# A nanobody against the helical face of a DUF2623 protein

A methionine, its flexible nonpolar side chain projecting from a helix near the N-terminus, lay at the centre of this nanobody's site on a DUF2623 family protein from Enterobacterales.

Target sequence: MNNHFGRGLMAGLAAQNAGPASELSRFCCDYKRGFVLGYAHHLAESLGDENQAAFEAGLLCRAYSLNGEVMSEFFSGGANRLAEKFFCAGYNREQ

Starting nanobody: DVQLVESGGGLVQPGGSLRLSCAASGFTVSTYVMGWFRQAPGKEREFIGTILRRGGKAWYAVSEKGRFTISRDNSKNTLYLQMNSLRPEDTAVYYCARPQRLGPPSGELYWGQGTLVTVSS

In silico complex, binder last:
């Protein structure tokens, strides 16, 4: 993983709120991917709901114009087999 | 003021182990997400892993799988990186880091000065 992904991940893990796309637009895609992943993990812990956190990550990836197929892989293959489905639901949500 | 001071670097043979320390001042290490990065000569700085403020869980870059462990000692306000099975490719300056702000857009980190690890026979 590169430096920008790691910086984004640490910021997301520490974040109380996700920022609007306009605030994140100055950061590269690697940073934004890290941020969404870290924030999703923070939400999963604070809410006690991995599926809701994955759904919110999907919404954020769409809002931040990140590639949904690339990001969905972070939610697949784990013990929670529903996480990727919720991610895709958030990403594909009608505006 | 926030300061991070890495130590414990040095020369080690391939296959060896080394524990790096990151002494923190100006904040309590258990209340922040903290991480380790490294930069090899002529390469971009890369992420090693991070430790969460709750429960002490750590996330690691896939490439460091099973060889490196991040921990902390709250009584000494110090973050650690335990490195095992060292290879010449691990030769780098190692940095600890902490986010400067809580919340977005926080791209800025406090960095230490770094500690050099050389893995060579």
């Amino acid at each position: 993983m590169n430096n920008h992904f790691g910086r984004g991940l640490m910021a997301g893990l520490a974040a109380q709120n996700a920022g609007p796309a306009s605030e994140l637009s100055r950061f590269c895609c690697d940073y934004k991917r890290g941020f969404v992943l870290g924030y999703a993990h923070h939400l999963a812990e604070s809410l006690g709901d991995e599926n809701q956190a994955a759904f919110e990550a999907g919404l954020l990836c769409r809002a931040y114009s990140l590639n949904g197929e690339v990001m969905s892989e972070f939610f697949s293959g784990g013990a929670n087999r529903l996480a990727e489905k919720f991610f895709c639901a958030g990403y594909n949500r009608e505006q | 003021d926030v300061q991070l001071v890495e130590s414990g670097g040095g020369l080690v043979q391939p296959g060896g182990s080394l524990r790096l320390s990151c002494a923190a001042s100006g904040f309590t290490v258990s209340t922040y997400v903290m991480g380790w990065f490294r930069q090899a000569p002529g390469k971009e700085r890369e992420f090693i892993g991070t430790i969460l403020r709750r429960g002490g869980k750590a996330w690691y870059a896939v490439s460091e799988k099973g060889r490196f462990t991040i921990s902390r000692d709250n009584s000494k306000n110090t973050l650690y990186l335990q490195m095992n099975s060292l290879r010449p490719e691990d030769t780098a300056v190692y940095y600890c880091a902490r986010p400067q702000r809580l919340g977005p857009p926080s791209g800025e980190l406090y960095w230490g000065q770094g500690t050099l690890v050389t893995v060579s026979s």

All structures and binding changes here came from computational prediction, and none was measured. Numbering is sequential along each chain and follows no antibody scheme.

In the starting model, binder Val33, Phe37 and Pro99 surrounded that methionine, target Met10. Binder Phe47, Leu52 and Trp59 together covered target Leu9, Leu13 and His41, while the end of CDR3 rested on target Arg7. Each candidate was built on and compared with the reference, meaning the best design up to that point.

## CDR3 and its surroundings

The first candidate, E108G in CDR3, was predicted to be neutral. Binder Glu108 had only grazed target Arg7, and the glycine made no lasting contact, although binder Phe47 picked up target Met10. Despite their opposite charges, the glutamate and arginine had probably contributed little as a pair. The starting design remained the reference.

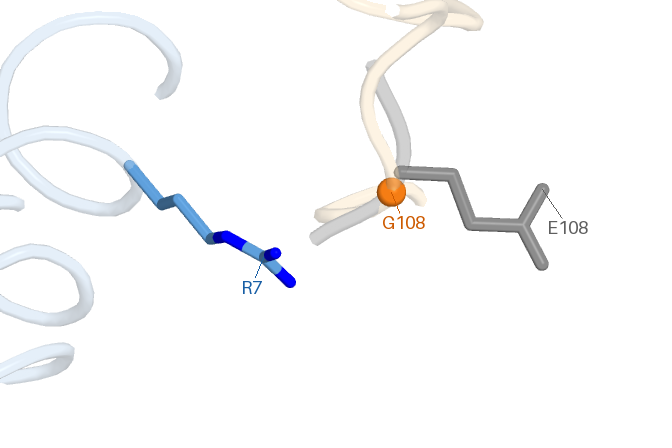
E108G beside target Arg7, with the old side chain in gray, the new one in orange and target residues in blue. Only one of the repeated predictions is pictured each time, with dashes for its possible hydrogen bonds; the description keeps to bonds found in a majority of the models.

Combining G35I in CDR1 with L109F in CDR3 was predicted to be strongly deleterious. Binder Gly35 had sat just within reach of target Met10, and binder Leu109 had leaned on target Arg7. With both enlarged, the nanobody could not be placed reliably on the target. Crowding was a plausible cause, but either mutation could have been responsible, and neither was kept.

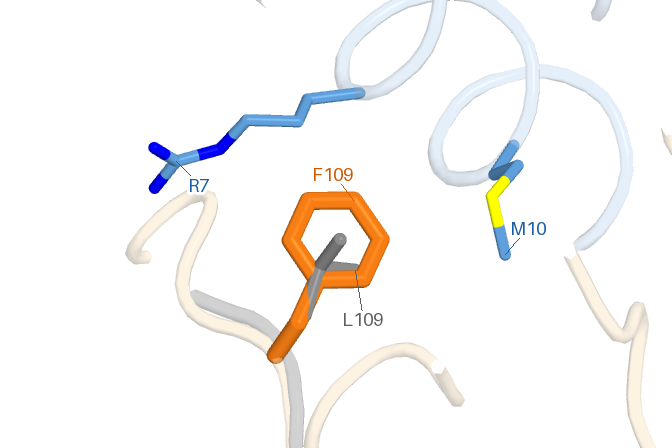
L109F with target Arg7 and Met10, the candidate superposed on the reference pose.

L102F, also in CDR3, left predicted binding essentially unchanged and was not retained. The leucine had brushed target Ala14, whereas the phenylalanine found no consistent partner. A larger hydrophobic side chain generally helps only when it has a surface to bury against, and this one apparently had none.

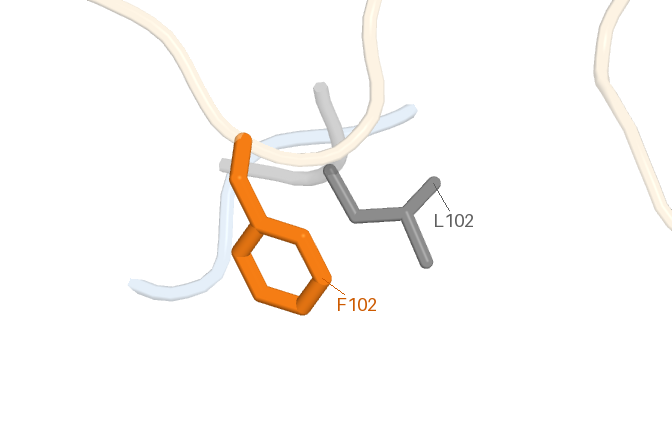
L102F, with the reference binder superposed on the candidate's pose and no target residue near enough to draw.

The CDR3 mutation P104G was predicted to be neutral. The proline had lain against target Asn17, Ala18 and Phe35, while the glycine only skimmed target Ala11, Ala15 and Phe35. Elsewhere, binder Phe37, Lys57 and Pro105 gained contacts with target Asn3, His41 and Leu24, respectively. These may have offset the loss, and the reference stood.

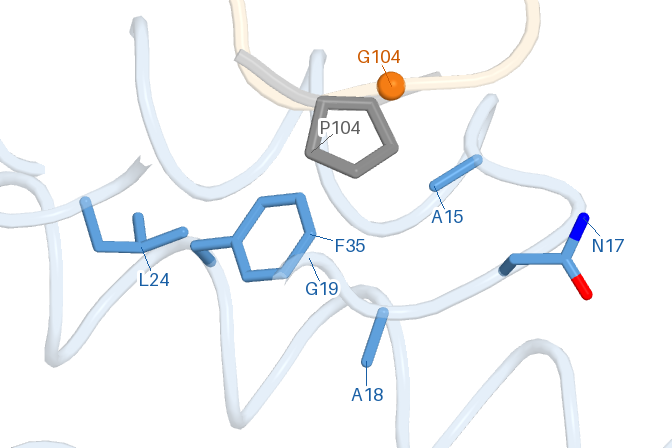
P104G among target Ala15, Asn17, Ala18, Gly19, Leu24 and Phe35.

## Around target Met10 and His41

G35L, alone in CDR1, was predicted to be deleterious and was dropped. Where the glycine had lightly touched target Met10, the leucine gave no dependable model of the complex. Because glycine has no side chain, its likely role was to leave room for the methionine, room that a leucine would have occupied.

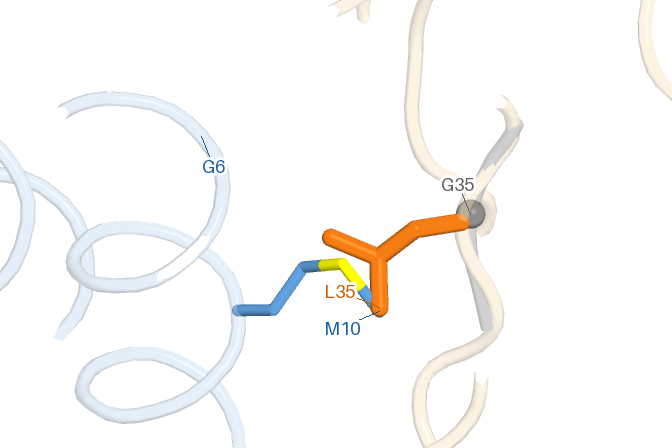
G35L with target Gly6 and Met10, the candidate superposed on the reference pose.

For W59H in CDR2, the prediction was deleterious. The tryptophan had spanned target Leu9, Leu37 and His41, and with histidine the binding geometry became uncertain. The smaller, more polar ring was presumably a poorer cover for this largely nonpolar patch, so the reference kept its tryptophan.

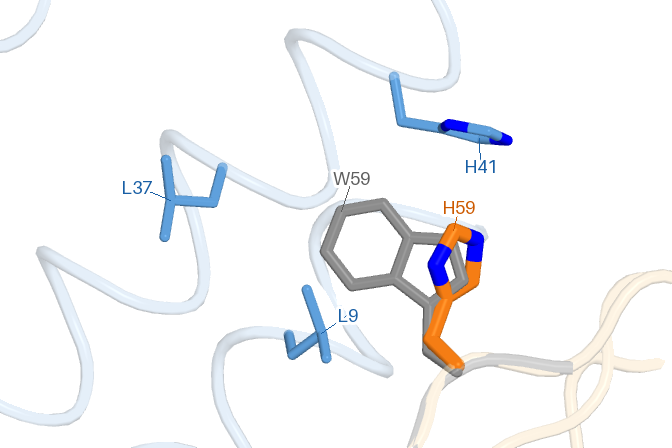
W59H with target Leu9, Leu37 and His41.

The next candidate paired W59L with A97W, at the base of CDR3, and was predicted to be strongly deleterious. Binder Ala97 had been in marginal contact with target Met10, and no trustworthy pose emerged for the double mutant. It both shrank the side chain over target Leu9 and put a bulky ring near the methionine. The two effects could not be separated, and both mutations were discarded.

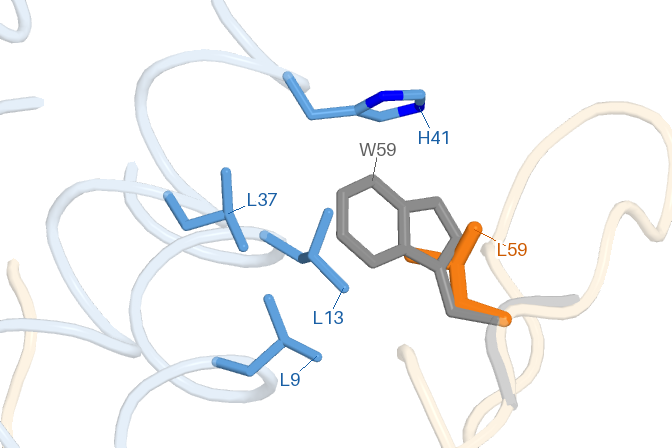
W59L with target Leu9, Leu13, Leu37 and His41, the candidate superposed on the reference pose.

R98Y, near the start of CDR3, was predicted to be beneficial. Arginine and tyrosine alike only grazed target Met10, so the residue's own contacts did not explain the gain. Binder Thr50 did settle against the methionine, which suggested an indirect effect on how the nanobody was seated. This candidate became the reference.

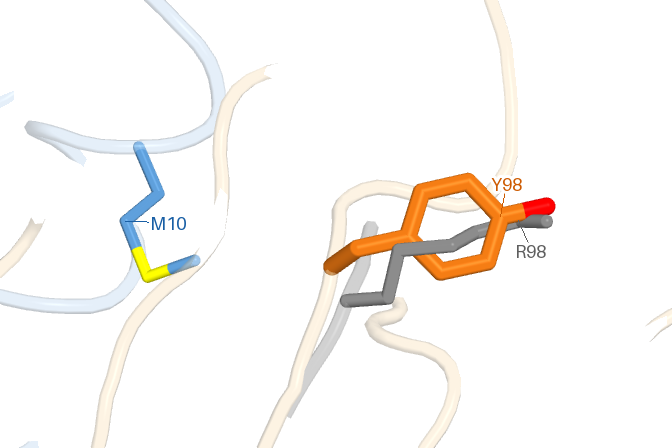
R98Y near target Met10.

On that background, G55S in CDR2 was predicted to be deleterious and was not kept. The glycine had made no stable contact, and the serine just reached target Glu45, which hardly accounted for a loss. Glycine allows backbone angles that other residues disfavor, so the cost may have lain in the shape of the loop.

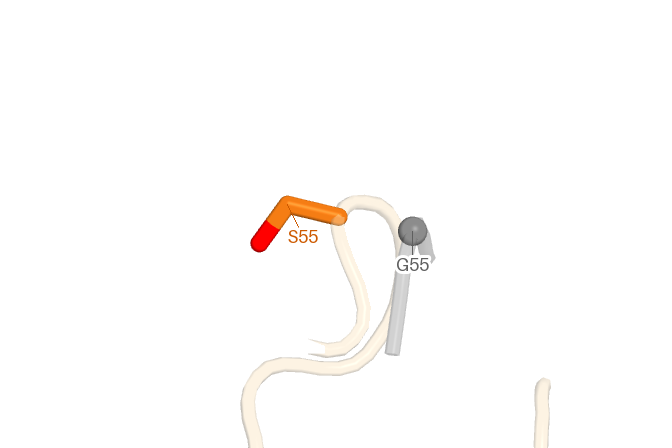
G55S, with no target residue near enough to draw.

The CDR1 mutation G35K came out as strongly deleterious in the prediction. The glycine's light contact with target Met10 gave way to a complex that could not be modelled with confidence. Lysine would have brought both length and charge into a tight nonpolar space, which fitted an outcome more severe than that of leucine. Binder Gly35 stayed.

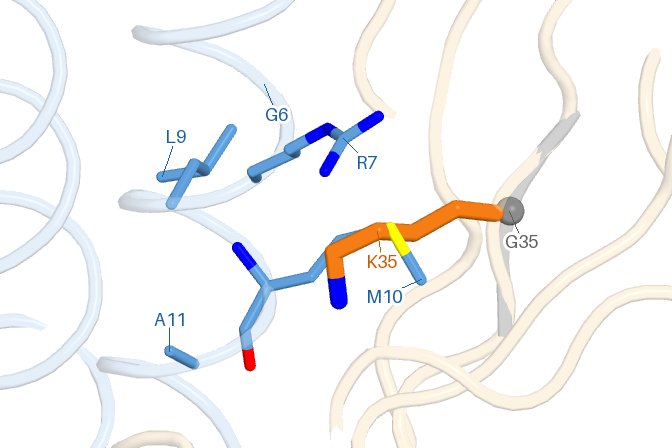
G35K with target Gly6, Arg7, Leu9, Met10 and Ala11, the candidate superposed on the reference pose.

## The charged edges and the core between them

L52R in CDR2 and L102D in CDR3 were together predicted to be beneficial. Binder Leu52 had rested on target Leu13 and His41, whereas the arginine extended to target Glu45 and formed a salt bridge. Binder Leu102, which in this reference lay against target Gln16, became an aspartate with no regular partner. Contacts from binder Pro99 to target Ala14 and from binder Trp111 to target Arg7 also disappeared. The salt bridge was an attractive explanation, but neither mutation was tested alone. Both entered the reference.

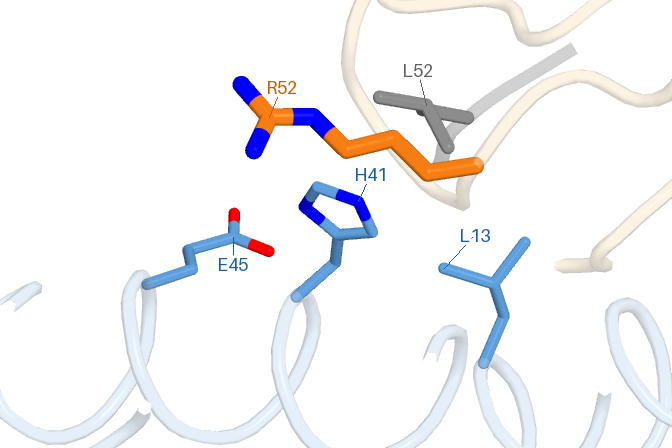
L52R with target Leu13, His41 and Glu45.

A candidate carrying W59Q and L109D was predicted to be deleterious. At binder position 59, glutamine preserved the tryptophan's packing and hydrogen bond with target His41 but gave up target Leu9 and Leu13. At binder position 109, aspartate traded packing against target Arg7 and Met10 for a salt bridge to that arginine. Binder Thr50 also left the methionine, while binder Phe37 gained target Asn3 and Gly6. Polar interactions seemingly did not repay the lost nonpolar burial, and the pair was set aside.

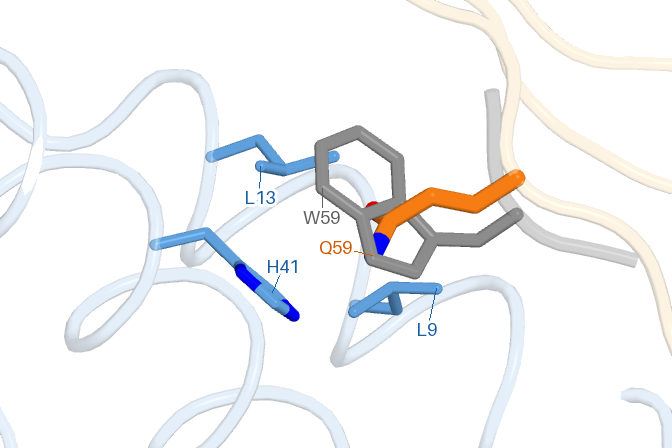
W59Q with target Leu9, Leu13 and His41.

V33Y in CDR1, together with A97Y in CDR3, was predicted to be strongly deleterious. Binder Val33 had fitted against target Met10, Leu13 and Ala14, with binder Ala97 at the fringe of the methionine. The two tyrosines yielded no reliable placement. They may have overfilled the centre of the interface, although their individual shares were unknown. The reference was unchanged.

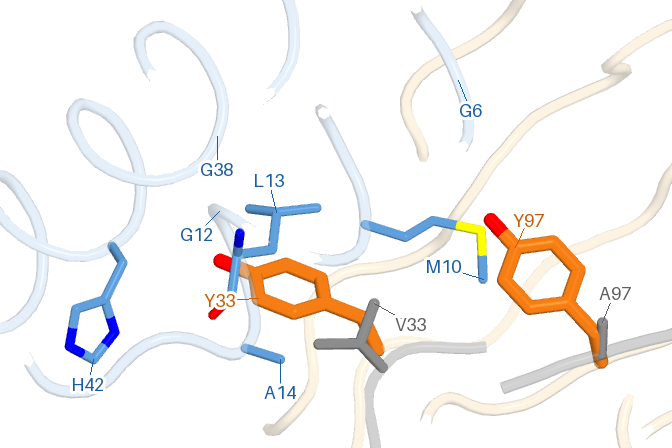
V33Y and A97Y with target Gly6, Met10, Gly12, Leu13, Ala14, Gly38 and His42, the candidate superposed on the reference pose.

The predicted effect of P99L in CDR3 was deleterious. Leucine kept the proline's contact with target Met10 and added target Ala11, and binder Phe37 gained target Asn3. Farther along the loop, however, binder Ser106 and Gly107 lost their backbone hydrogen bonds to target Arg26 and Arg7, respectively. The rigid proline may have been holding CDR3 in position, and it was retained.

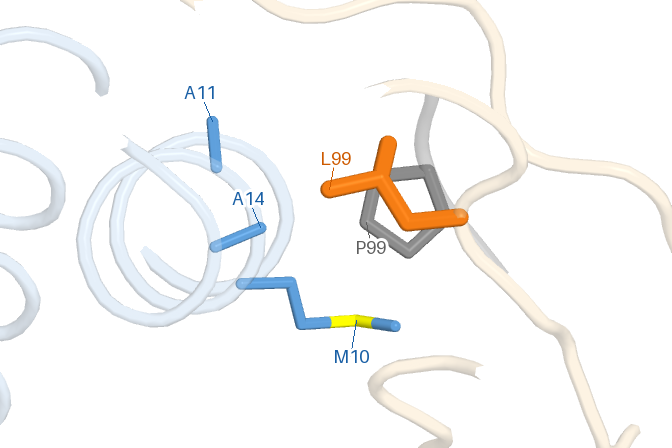
P99L with target Met10, Ala11 and Ala14.

R52K in CDR2 was predicted to be neutral. Lysine maintained the salt bridge to target Glu45 without the arginine's additional packing there, and binder Trp111 regained target Arg7. Either long, positively charged side chain appeared to serve, and the reference kept arginine.

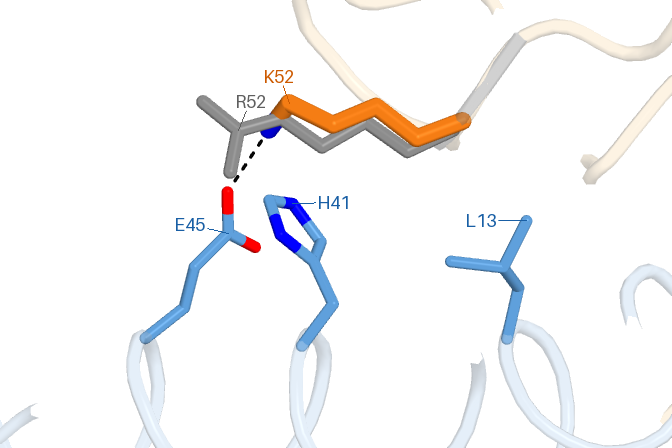
R52K with target Leu13, His41 and Glu45.

The combination of W59M in CDR2 and S106Y in CDR3 was predicted to be beneficial. Methionine lost the tryptophan's hydrogen bond to target His41 but still covered target Leu9, Leu13 and His41. The tyrosine made no persistent contact, giving up the serine's backbone hydrogen bond to target Arg26. Meanwhile, binder Pro105 left target Phe35, and binder Asp102 met target Gln16 through packing and a backbone-to-backbone hydrogen bond. The gain could have come from a more adaptable nonpolar side chain, a resettled CDR3, or both. The two mutations were carried forward.

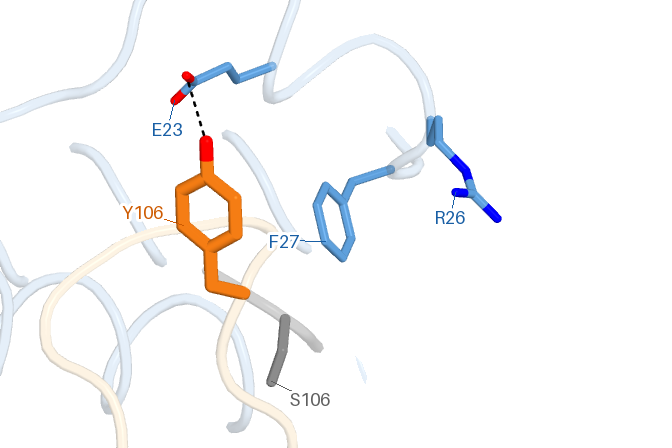
S106Y with target Glu23, Arg26 and Phe27.

## The interface as a whole

The best design carried L52R, W59M, R98Y, L102D and S106Y. Its predicted binding was far better than that of the starting nanobody, with moderate confidence in the modelled interface.

Final nanobody: DVQLVESGGGLVQPGGSLRLSCAASGFTVSTYVMGWFRQAPGKEREFIGTIRRRGGKAMYAVSEKGRFTISRDNSKNTLYLQMNSLRPEDTAVYYCAYPQRDGPPYGELYWGQGTLVTVSS

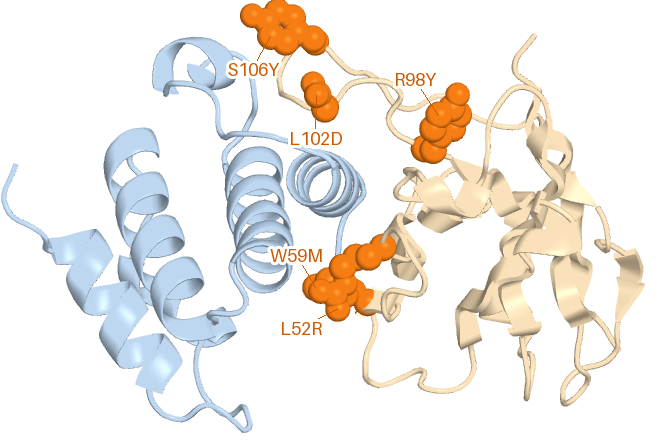
The final complex, with the target in pale blue, the binder in pale orange and the side chains that differ from the start as orange spheres.

The predictions favored a close-fitting, largely nonpolar cradle for target Leu9, Met10 and Leu13, built from binder Val33, Phe37, Phe47, Thr50, Pro99 and Leu109. At binder position 59 they favored a hydrophobic side chain able to reach both the target's leucines and its His41, as tryptophan and methionine did. Tyrosine was preferred to arginine at binder position 98, apparently for indirect reasons. Arginine or lysine suited binder position 52, although in the final model Arg52 lay against target Leu13 without the salt bridge, so that interaction should not be taken as essential.

Binder positions 102, 104 and 108 tolerated the changes tried. The predictions argued against filling the space at binder Gly35, replacing binder Gly55 or Pro99, or making position 59 smaller and more polar. Less certainly, because the evidence came from paired mutations, they also disfavored aromatic rings at binder positions 33, 97 and 109, and aspartate at 109. Above all, they favored a binder that enclosed target Met10 while leaving it room.